Client: The target is an RNase III domain-containing protein from Verrucomicrobiota, possibly just one domain of it: MKVDEVALTKEREEAWIGDAVLALYVREWILARGEGLDGEAFIRFTSNDFLRLHGNPTSVEAEIGRVYQDNDLQAGFDWIETNLLPRFLNREKQLAARDKAGRKKKR

The starting design is a nanobody: QLQLVESGGGLVQAGGSLRLSCTASGFGRNVGWFRQGPGKEREFVASITVYFGFTYYADSVKGRFTISRDNAKNTLYLQMNSLKSEDTAVYYCATARYYSSLYYNPSVYDYWGKGTRVTVSS

This is the structural model for those sequences.
Amino acid sequence: MKVDEVALTKEREEAWIGDAVLALYVREWILARGEGLDGEAFIRFTSNDFLRLHGNPTSVEAEIGRVYQDNDLQAGFDWIETNLLPRFLNREKQLAARDKAGRKKKR
Amino acid sequence: QLQLVESGGGLVQAGGSLRLSCTASGFGRNVGWFRQGPGKEREFVASITVYFGFTYYADSVKGRFTISRDNAKNTLYLQMNSLKSEDTAVYYCATARYYSSLYYNPSVYDYWGKGTRVTVSS
């Protein structure tokens, strides 16, 4: 068995756990902001396109998984809030601005 | 079980300020203030989510009231400025175990304090 295969398996398993932690964080965050269910915001926040702003998506999720398993759920949430939430909010602001500009159909 | 104790109520002149406190052994996911004036139904004033810190206000208090928490002391505050006679009520601290978009609805709150009276004289 090659060393690269072992390392990839471990990372994928860590990302498996991290994916669940991220999904839970985002679902709770969506409800907490008081605007009801928002499946599209959930998809955007958990998407590979968004995660790529921080790093390789599998590696990002694996780090979340490691933080959770080394500590607790609160630590996993704190990592997401510190490292991902500000980027998501900034991207949402940028998308809203682009949609507003794009409605003129000349851009 | 979970106990919520309000304090800081009293008599104050219109235009004045008052700060309410609520201490608890612990809070659920959402915590807030409701009030009940004479002959009126209990109405939403403000709420805050515990972990995320989102705040919400009834339209009648926006810009005048501020909700905040001190995590270290398990204490909820309501800073009330520019008080009006219409603010006269018994103010209740309440907490909900779960997040909900119905944060303004008393029926989603599981635990309630006994209230503190606020009287605003003209």

How does it sit?

Consultant: All structures and binding effects here are computed, with no experimental measurement behind them. Numbering is sequential along each chain, without an antibody scheme.

The binder's second loop, CDR2, lies against helical parts of the target. Its Phe52 rests on target Tyr25, Glu28, Trp29 and Ala32, and its Phe54 on target Trp29, Ala32 and Arg33. Binder Tyr51 reaches target Gln74, Phe77, Asp78 and Glu81, while binder Thr49 and Tyr56 sit by target Ala32. From the binder's CDR3, Tyr99 meets the helix carrying that alanine, and Tyr103 meets Gly34 in the target loop beyond.

Client: What do the swaps T49S and S101G do?

Consultant: Predicted affinity is about the same, so the start remains the current lead. Without threonine's methyl group, binder Ser49 only grazes target Ala32. Position 101 merely brushes the target loop with either residue. Elsewhere, binder Arg29 gains a salt bridge to target Glu28, while Tyr51 loses its hydrogen bond to target Glu81.

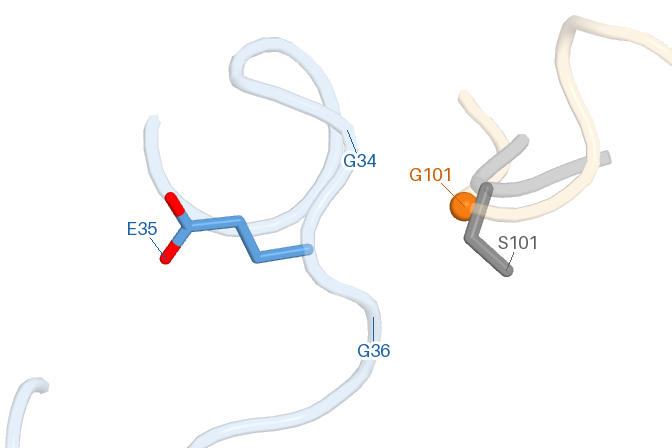
S101G is shown with the old residue gray, the new one orange, and target Gly34, Glu35 and Gly36 blue. The close-ups each come from a single predicted structure, whose polar contacts are dashed; the text counts only contacts that most of the models share.

Client: And T49V with Y103I?

Consultant: Predicted affinity is far lower. Binder Thr49 and Tyr103 rest on target Ala32 and Gly34 respectively, but the variant cannot be placed reliably, so contacts don't reveal which greasy, branched replacement hurts.

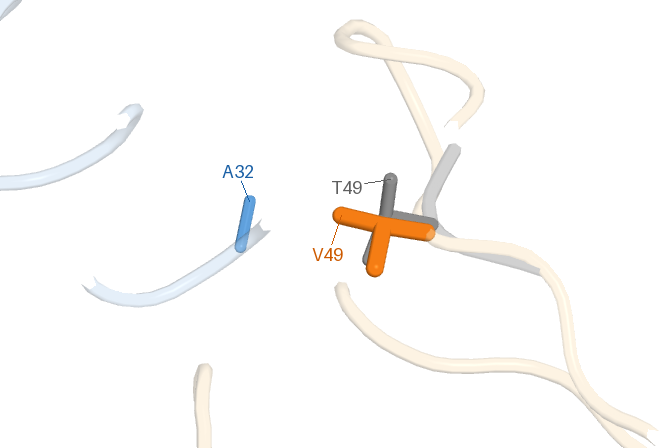
T49V is overlaid on the earlier pose beside target Ala32.

Client: What about R29K, in CDR1, with Y51R?

Consultant: This pair gives higher predicted affinity and becomes the current lead. Lys29 forms a salt bridge with target Glu28, which Arg29 only skims. Arg51 keeps tyrosine's contact with target Phe77 and turns hydrogen bonds to target Asp78 and Glu81 into salt bridges. Positive charge plausibly suits both acidic spots, though neither swap can take sole credit.

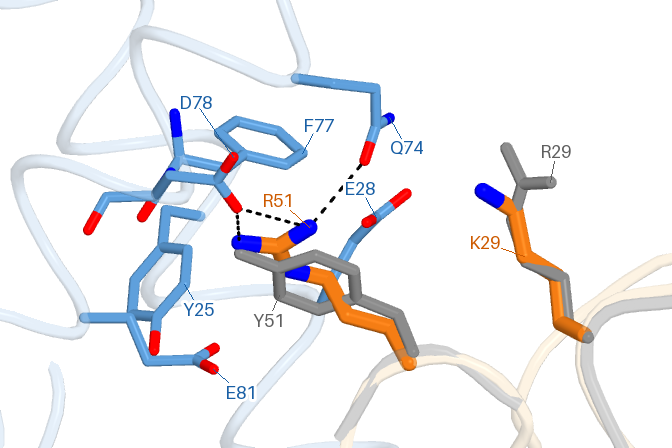
Y51R and R29K appear with target Glu28, Phe77, Asp78 and Glu81.

Client: How do F52V and F54I fare?

Consultant: Predicted affinity is much lower, and no dependable pose emerges. The smaller, branched side chains probably cannot replace the broad rings lying over target Trp29 and Ala32.

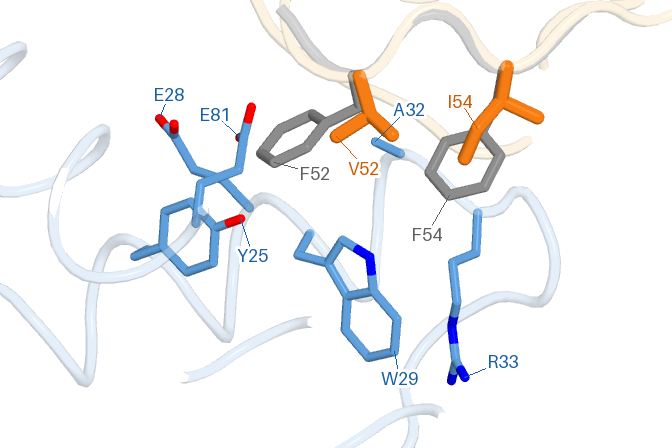
F52V and F54I are laid onto the earlier pose near target Tyr25, Trp29 and Ala32.

Client: What about N30V with R51Y?

Consultant: Predicted affinity hardly moves, and the current lead stays. Binder position 30 has no lasting target contact either way. Tyr51 gives up the salt bridges but hydrogen-bonds to target Asp78, and binder Tyr99 gains a hydrogen bond to target Glu28, which may compensate.

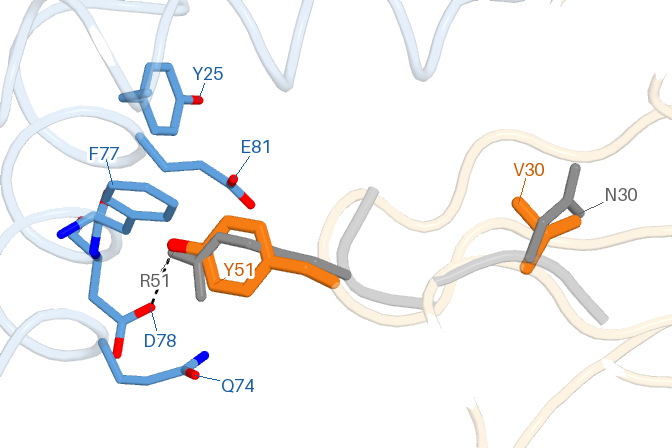
R51Y and N30V are shown with target Gln74, Phe77, Asp78 and Glu81.

Client: And K29E with S101R?

Consultant: Predicted affinity ends up far lower, with no trustworthy placement. Glu29 would face target Glu28 with like charge in place of a salt bridge. Arg101 might also crowd target Gly34, where serine fits.

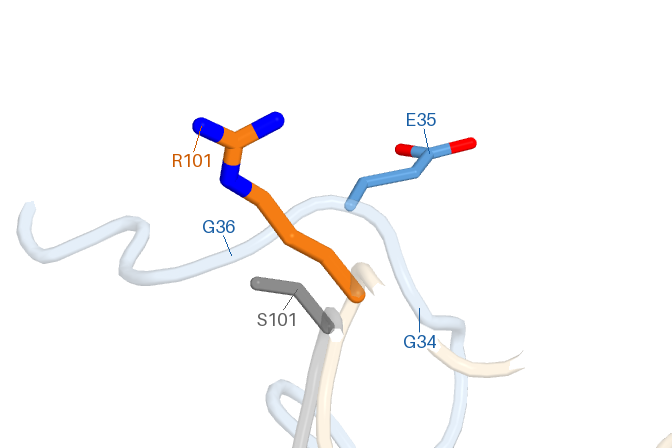
S101R appears beside target Gly34, Glu35 and Gly36.

Client: What happens with K29R and R51W?

Consultant: That round gives much lower predicted affinity and an uncertain pose. The starting design accommodates Arg29, so suspicion falls on Trp51, which is bulky and cannot form salt bridges with target Asp78 and Glu81.

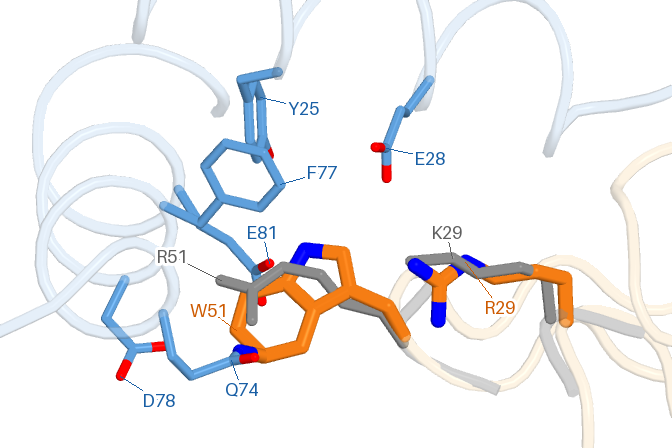
R51W and K29R are drawn with target Glu28, Phe77, Asp78 and Glu81.

Client: And R51W with F52D?

Consultant: Predicted affinity is again far lower, without a reliable pose. Besides losing Arg51's charge, the binder trades Phe52's ring for an acid near target Glu28, probably sacrificing packing and adding repulsion.

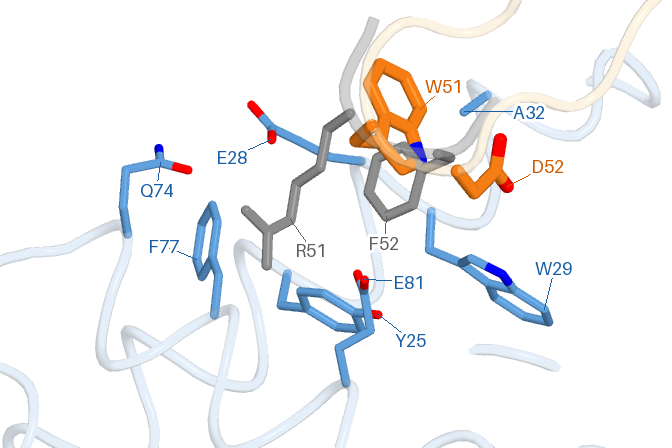
R51W and F52D are overlaid on the earlier pose near target Glu28, Trp29 and Phe77.

Client: What do T49N and S101N bring?

Consultant: Predicted affinity is higher, and both swaps join the current lead. Asn49 rests on target Ala32 as threonine does. Where Ser101 simply leans on target Gly34, Asn101 also reaches Gly36 and hydrogen-bonds to the backbone of target Glu35 and Gly36. An amide suits exposed backbone, which may explain the gain, although binder Tyr103 loses its contact with target Gly34.

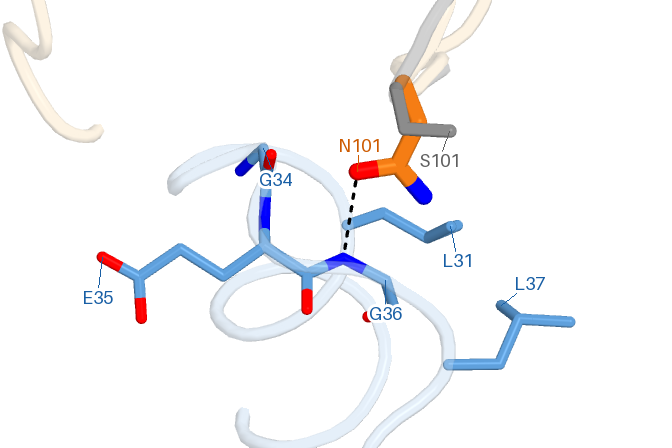
S101N is shown against target Gly34, Glu35 and Gly36.

Client: How about Y56H with Y99A?

Consultant: The result is higher predicted affinity, so both carry forward. Tyr56 hydrogen-bonds to the backbone of target Ala32, Arg33 and Gly34, whereas His56 keeps only the Arg33 bond. Ala99 abandons tyrosine's packing on target Glu28, Leu31 and Ala32, just grazing Leu31. Binder Tyr103 regains target Gly34, but the contacts don't readily explain the improvement.

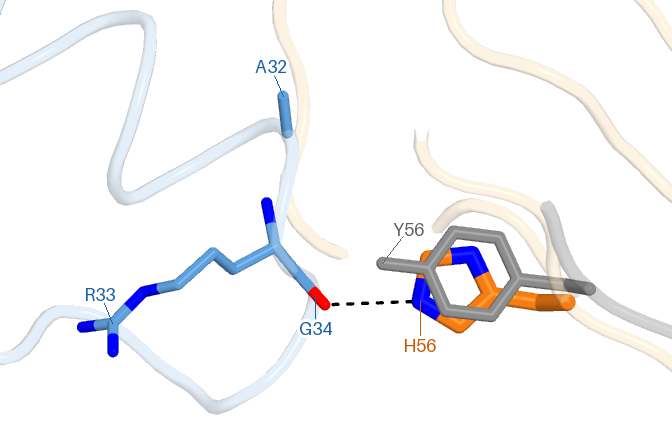
Y56H appears beside target Ala32, Arg33 and Gly34.

Client: What about R51Y with H56Y?

Consultant: Predicted affinity is far lower. Tyr51 retains target Phe77 but loses the salt bridges, while Tyr56 adds a backbone bond to target Ala32. Since R51Y is tolerated alongside N30V, Tyr56 or the changed surroundings may matter here.

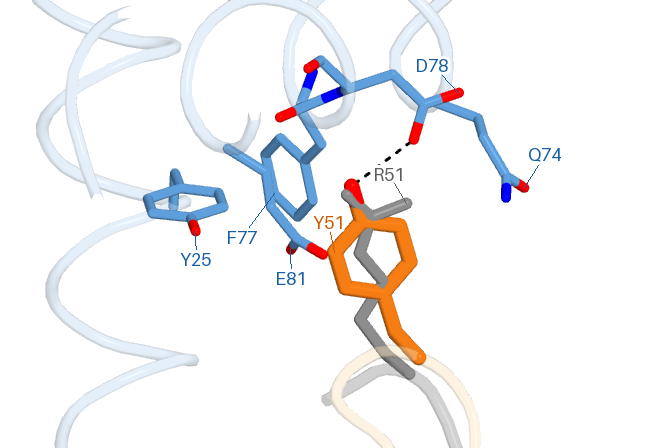
R51Y is drawn with target Gln74, Phe77, Asp78 and Glu81.

Client: And R51N with N101T?

Consultant: These leave predicted affinity much lower. Short, neutral Asn51 loses target Phe77, Asp78 and Glu81. Thr101 still lies against the target loop, but without asparagine's backbone bonds. Either loss could contribute.

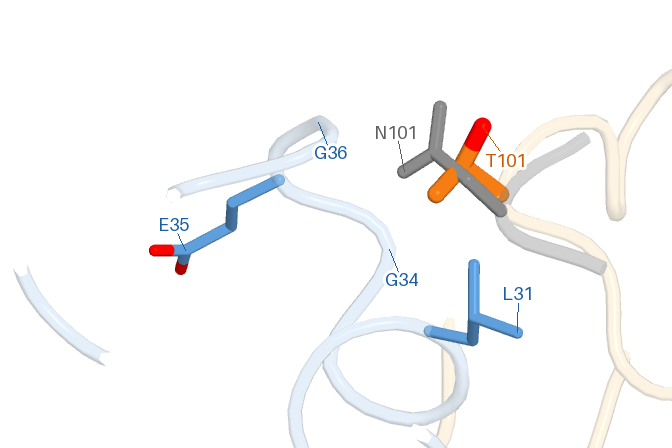
N101T sits beside target Leu31, Gly34, Glu35 and Gly36.

Client: What comes of K29R with N101G?

Consultant: Predicted affinity is essentially unchanged, so the current lead stands. Arg29 preserves the salt bridge to target Glu28. Gly101 loses the bonds to the target backbone at Glu35 and Gly36, suggesting they are dispensable here.

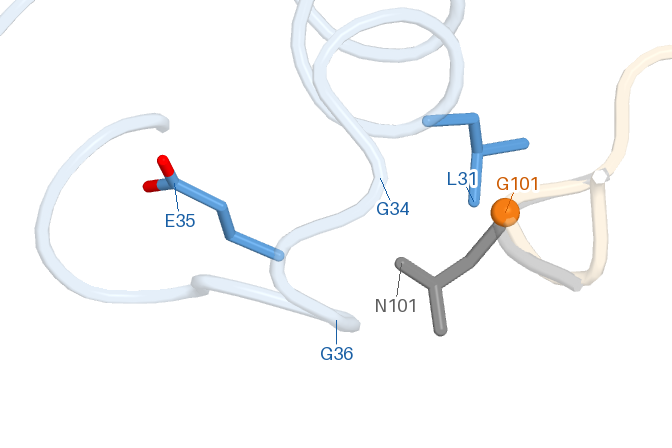
N101G is shown near target Leu31, Gly34, Glu35 and Gly36.

Client: How do F52Y and F54V do?

Consultant: Far lower predicted affinity follows, with no convincing pose. Tyr52's added hydroxyl may fit poorly by target Tyr25 and Trp29, or Val54 may be too small to cover target Trp29, Ala32 and Arg33. This round cannot separate them.

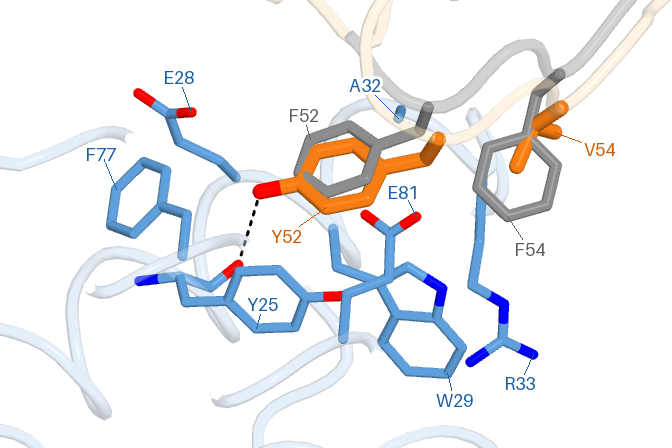
F52Y and F54V appear with target Tyr25, Trp29, Ala32 and Arg33.

Client: And K29R with R51Q?

Consultant: Predicted affinity is lower. Arg29 still pairs with target Glu28, but Gln51 loses arginine's salt bridges and only skims target Gln74, Phe77 and Glu81. That makes position 51 the likelier cause.

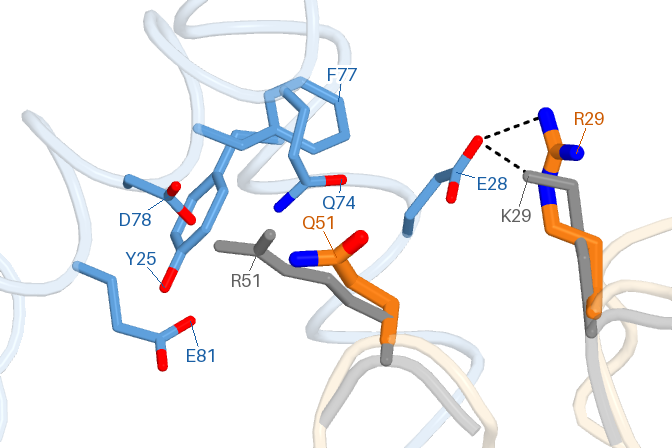
R51Q and K29R are shown with target Glu28, Phe77, Asp78 and Glu81.

Client: What about F54L with N101D?

Consultant: The pair has lower predicted affinity. Leu54 keeps target Ala32 and Arg33 but loses Trp29. Asp101 bonds to the backbone of target Gly36 but no longer Glu35, and its charge may be unwelcome beside that glutamate.

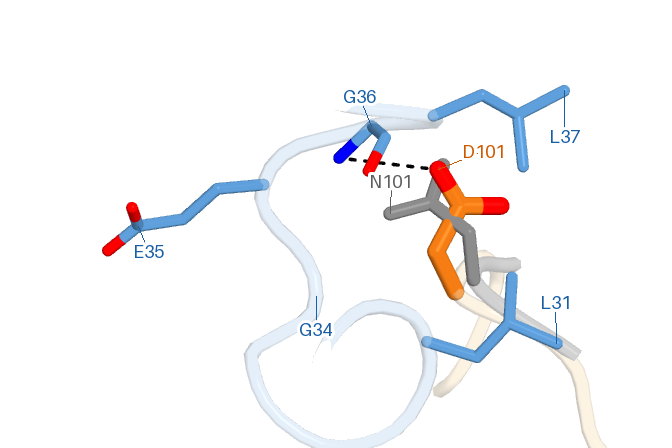
N101D is drawn beside target Leu31, Gly34, Glu35 and Gly36.

Client: And N49T with H56Y?

Consultant: Predicted affinity is far lower, which the contacts don't explain. Thr49 still rests on target Ala32, and Tyr56 adds backbone bonds to target Ala32 and Gly34. Both rounds restoring Tyr56 fall sharply, hinting that histidine suits this design better, though neither isolates it.

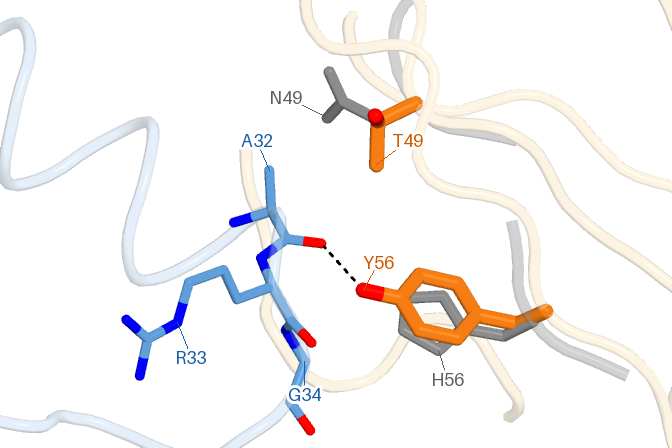
H56Y and N49T appear with target Ala32, Arg33 and Gly34.

Client: What do N101S and L102P do?

Consultant: Predicted affinity stays about level, and neither is kept. Ser101 lies against target Leu31, Gly34 and Gly36 without asparagine's backbone bonds, again suggesting those are optional. Neither leucine nor proline at binder position 102 steadily touches the target.

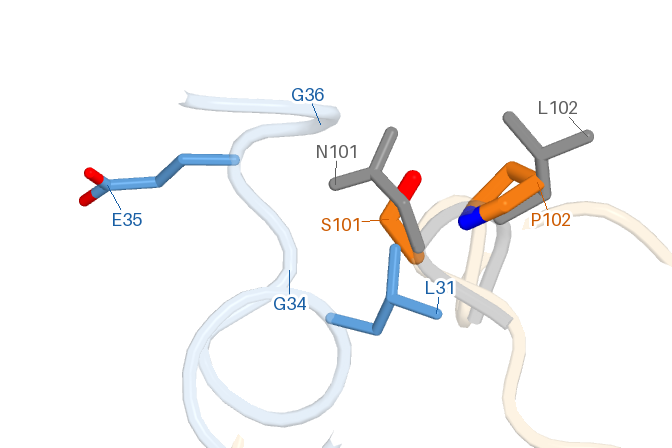
N101S and L102P are shown near target Leu31, Gly34, Glu35 and Gly36.

Client: And F54M with Y103K?

Consultant: Predicted affinity comes out lower. Met54 touches the same target residues as phenylalanine, while Lys103 leaves target Gly34 for Ala32 and the Leu31 backbone. Flexible chains may pack less well than rings, but the contacts offer no clear cause.

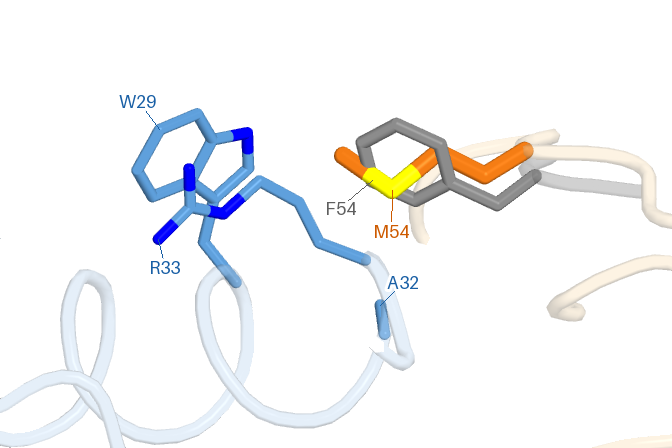
F54M is drawn against target Trp29, Ala32 and Arg33.

Client: Which design is best overall?

Consultant: The one carrying R29K, T49N, Y51R, Y56H, Y99A and S101N, with a confidently modelled interface and far higher predicted affinity than the start: QLQLVESGGGLVQAGGSLRLSCTASGFGKNVGWFRQGPGKEREFVASINVRFGFTHYADSVKGRFTISRDNAKNTLYLQMNSLKSEDTAVYYCATARYASNLYYNPSVYDYWGKGTRVTVSS

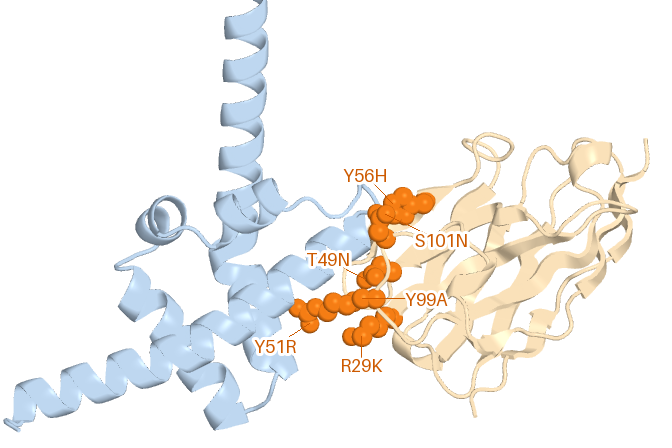
The whole complex shows the target in pale blue, the binder in pale orange, and side chains changed from the start as orange spheres.

Client: So what does this target want from a binder?

Consultant: The predictions favor an aromatic core flanked by positive charge, though paired swaps make each position's role an inference. Binder Phe52 and Phe54 cover the target helix around Trp29 and Ala32. Lysine or arginine at binder position 29 pairs with target Glu28, and binder Arg51 lies on target Phe77 while reaching Asp78 and Glu81.

Around that core, they favor binder Asn49 on target Ala32, His56 at the target Arg33 backbone together with a small Ala99, and Tyr103 on target Gly34. Binder Asn101 suits the target loop, though glycine and serine appear tolerated.

They argue against shrinking the central rings, replacing binder Tyr103, placing acids near target Glu28, restoring Tyr56 to this design, or putting tryptophan or a neutral amide at binder position 51.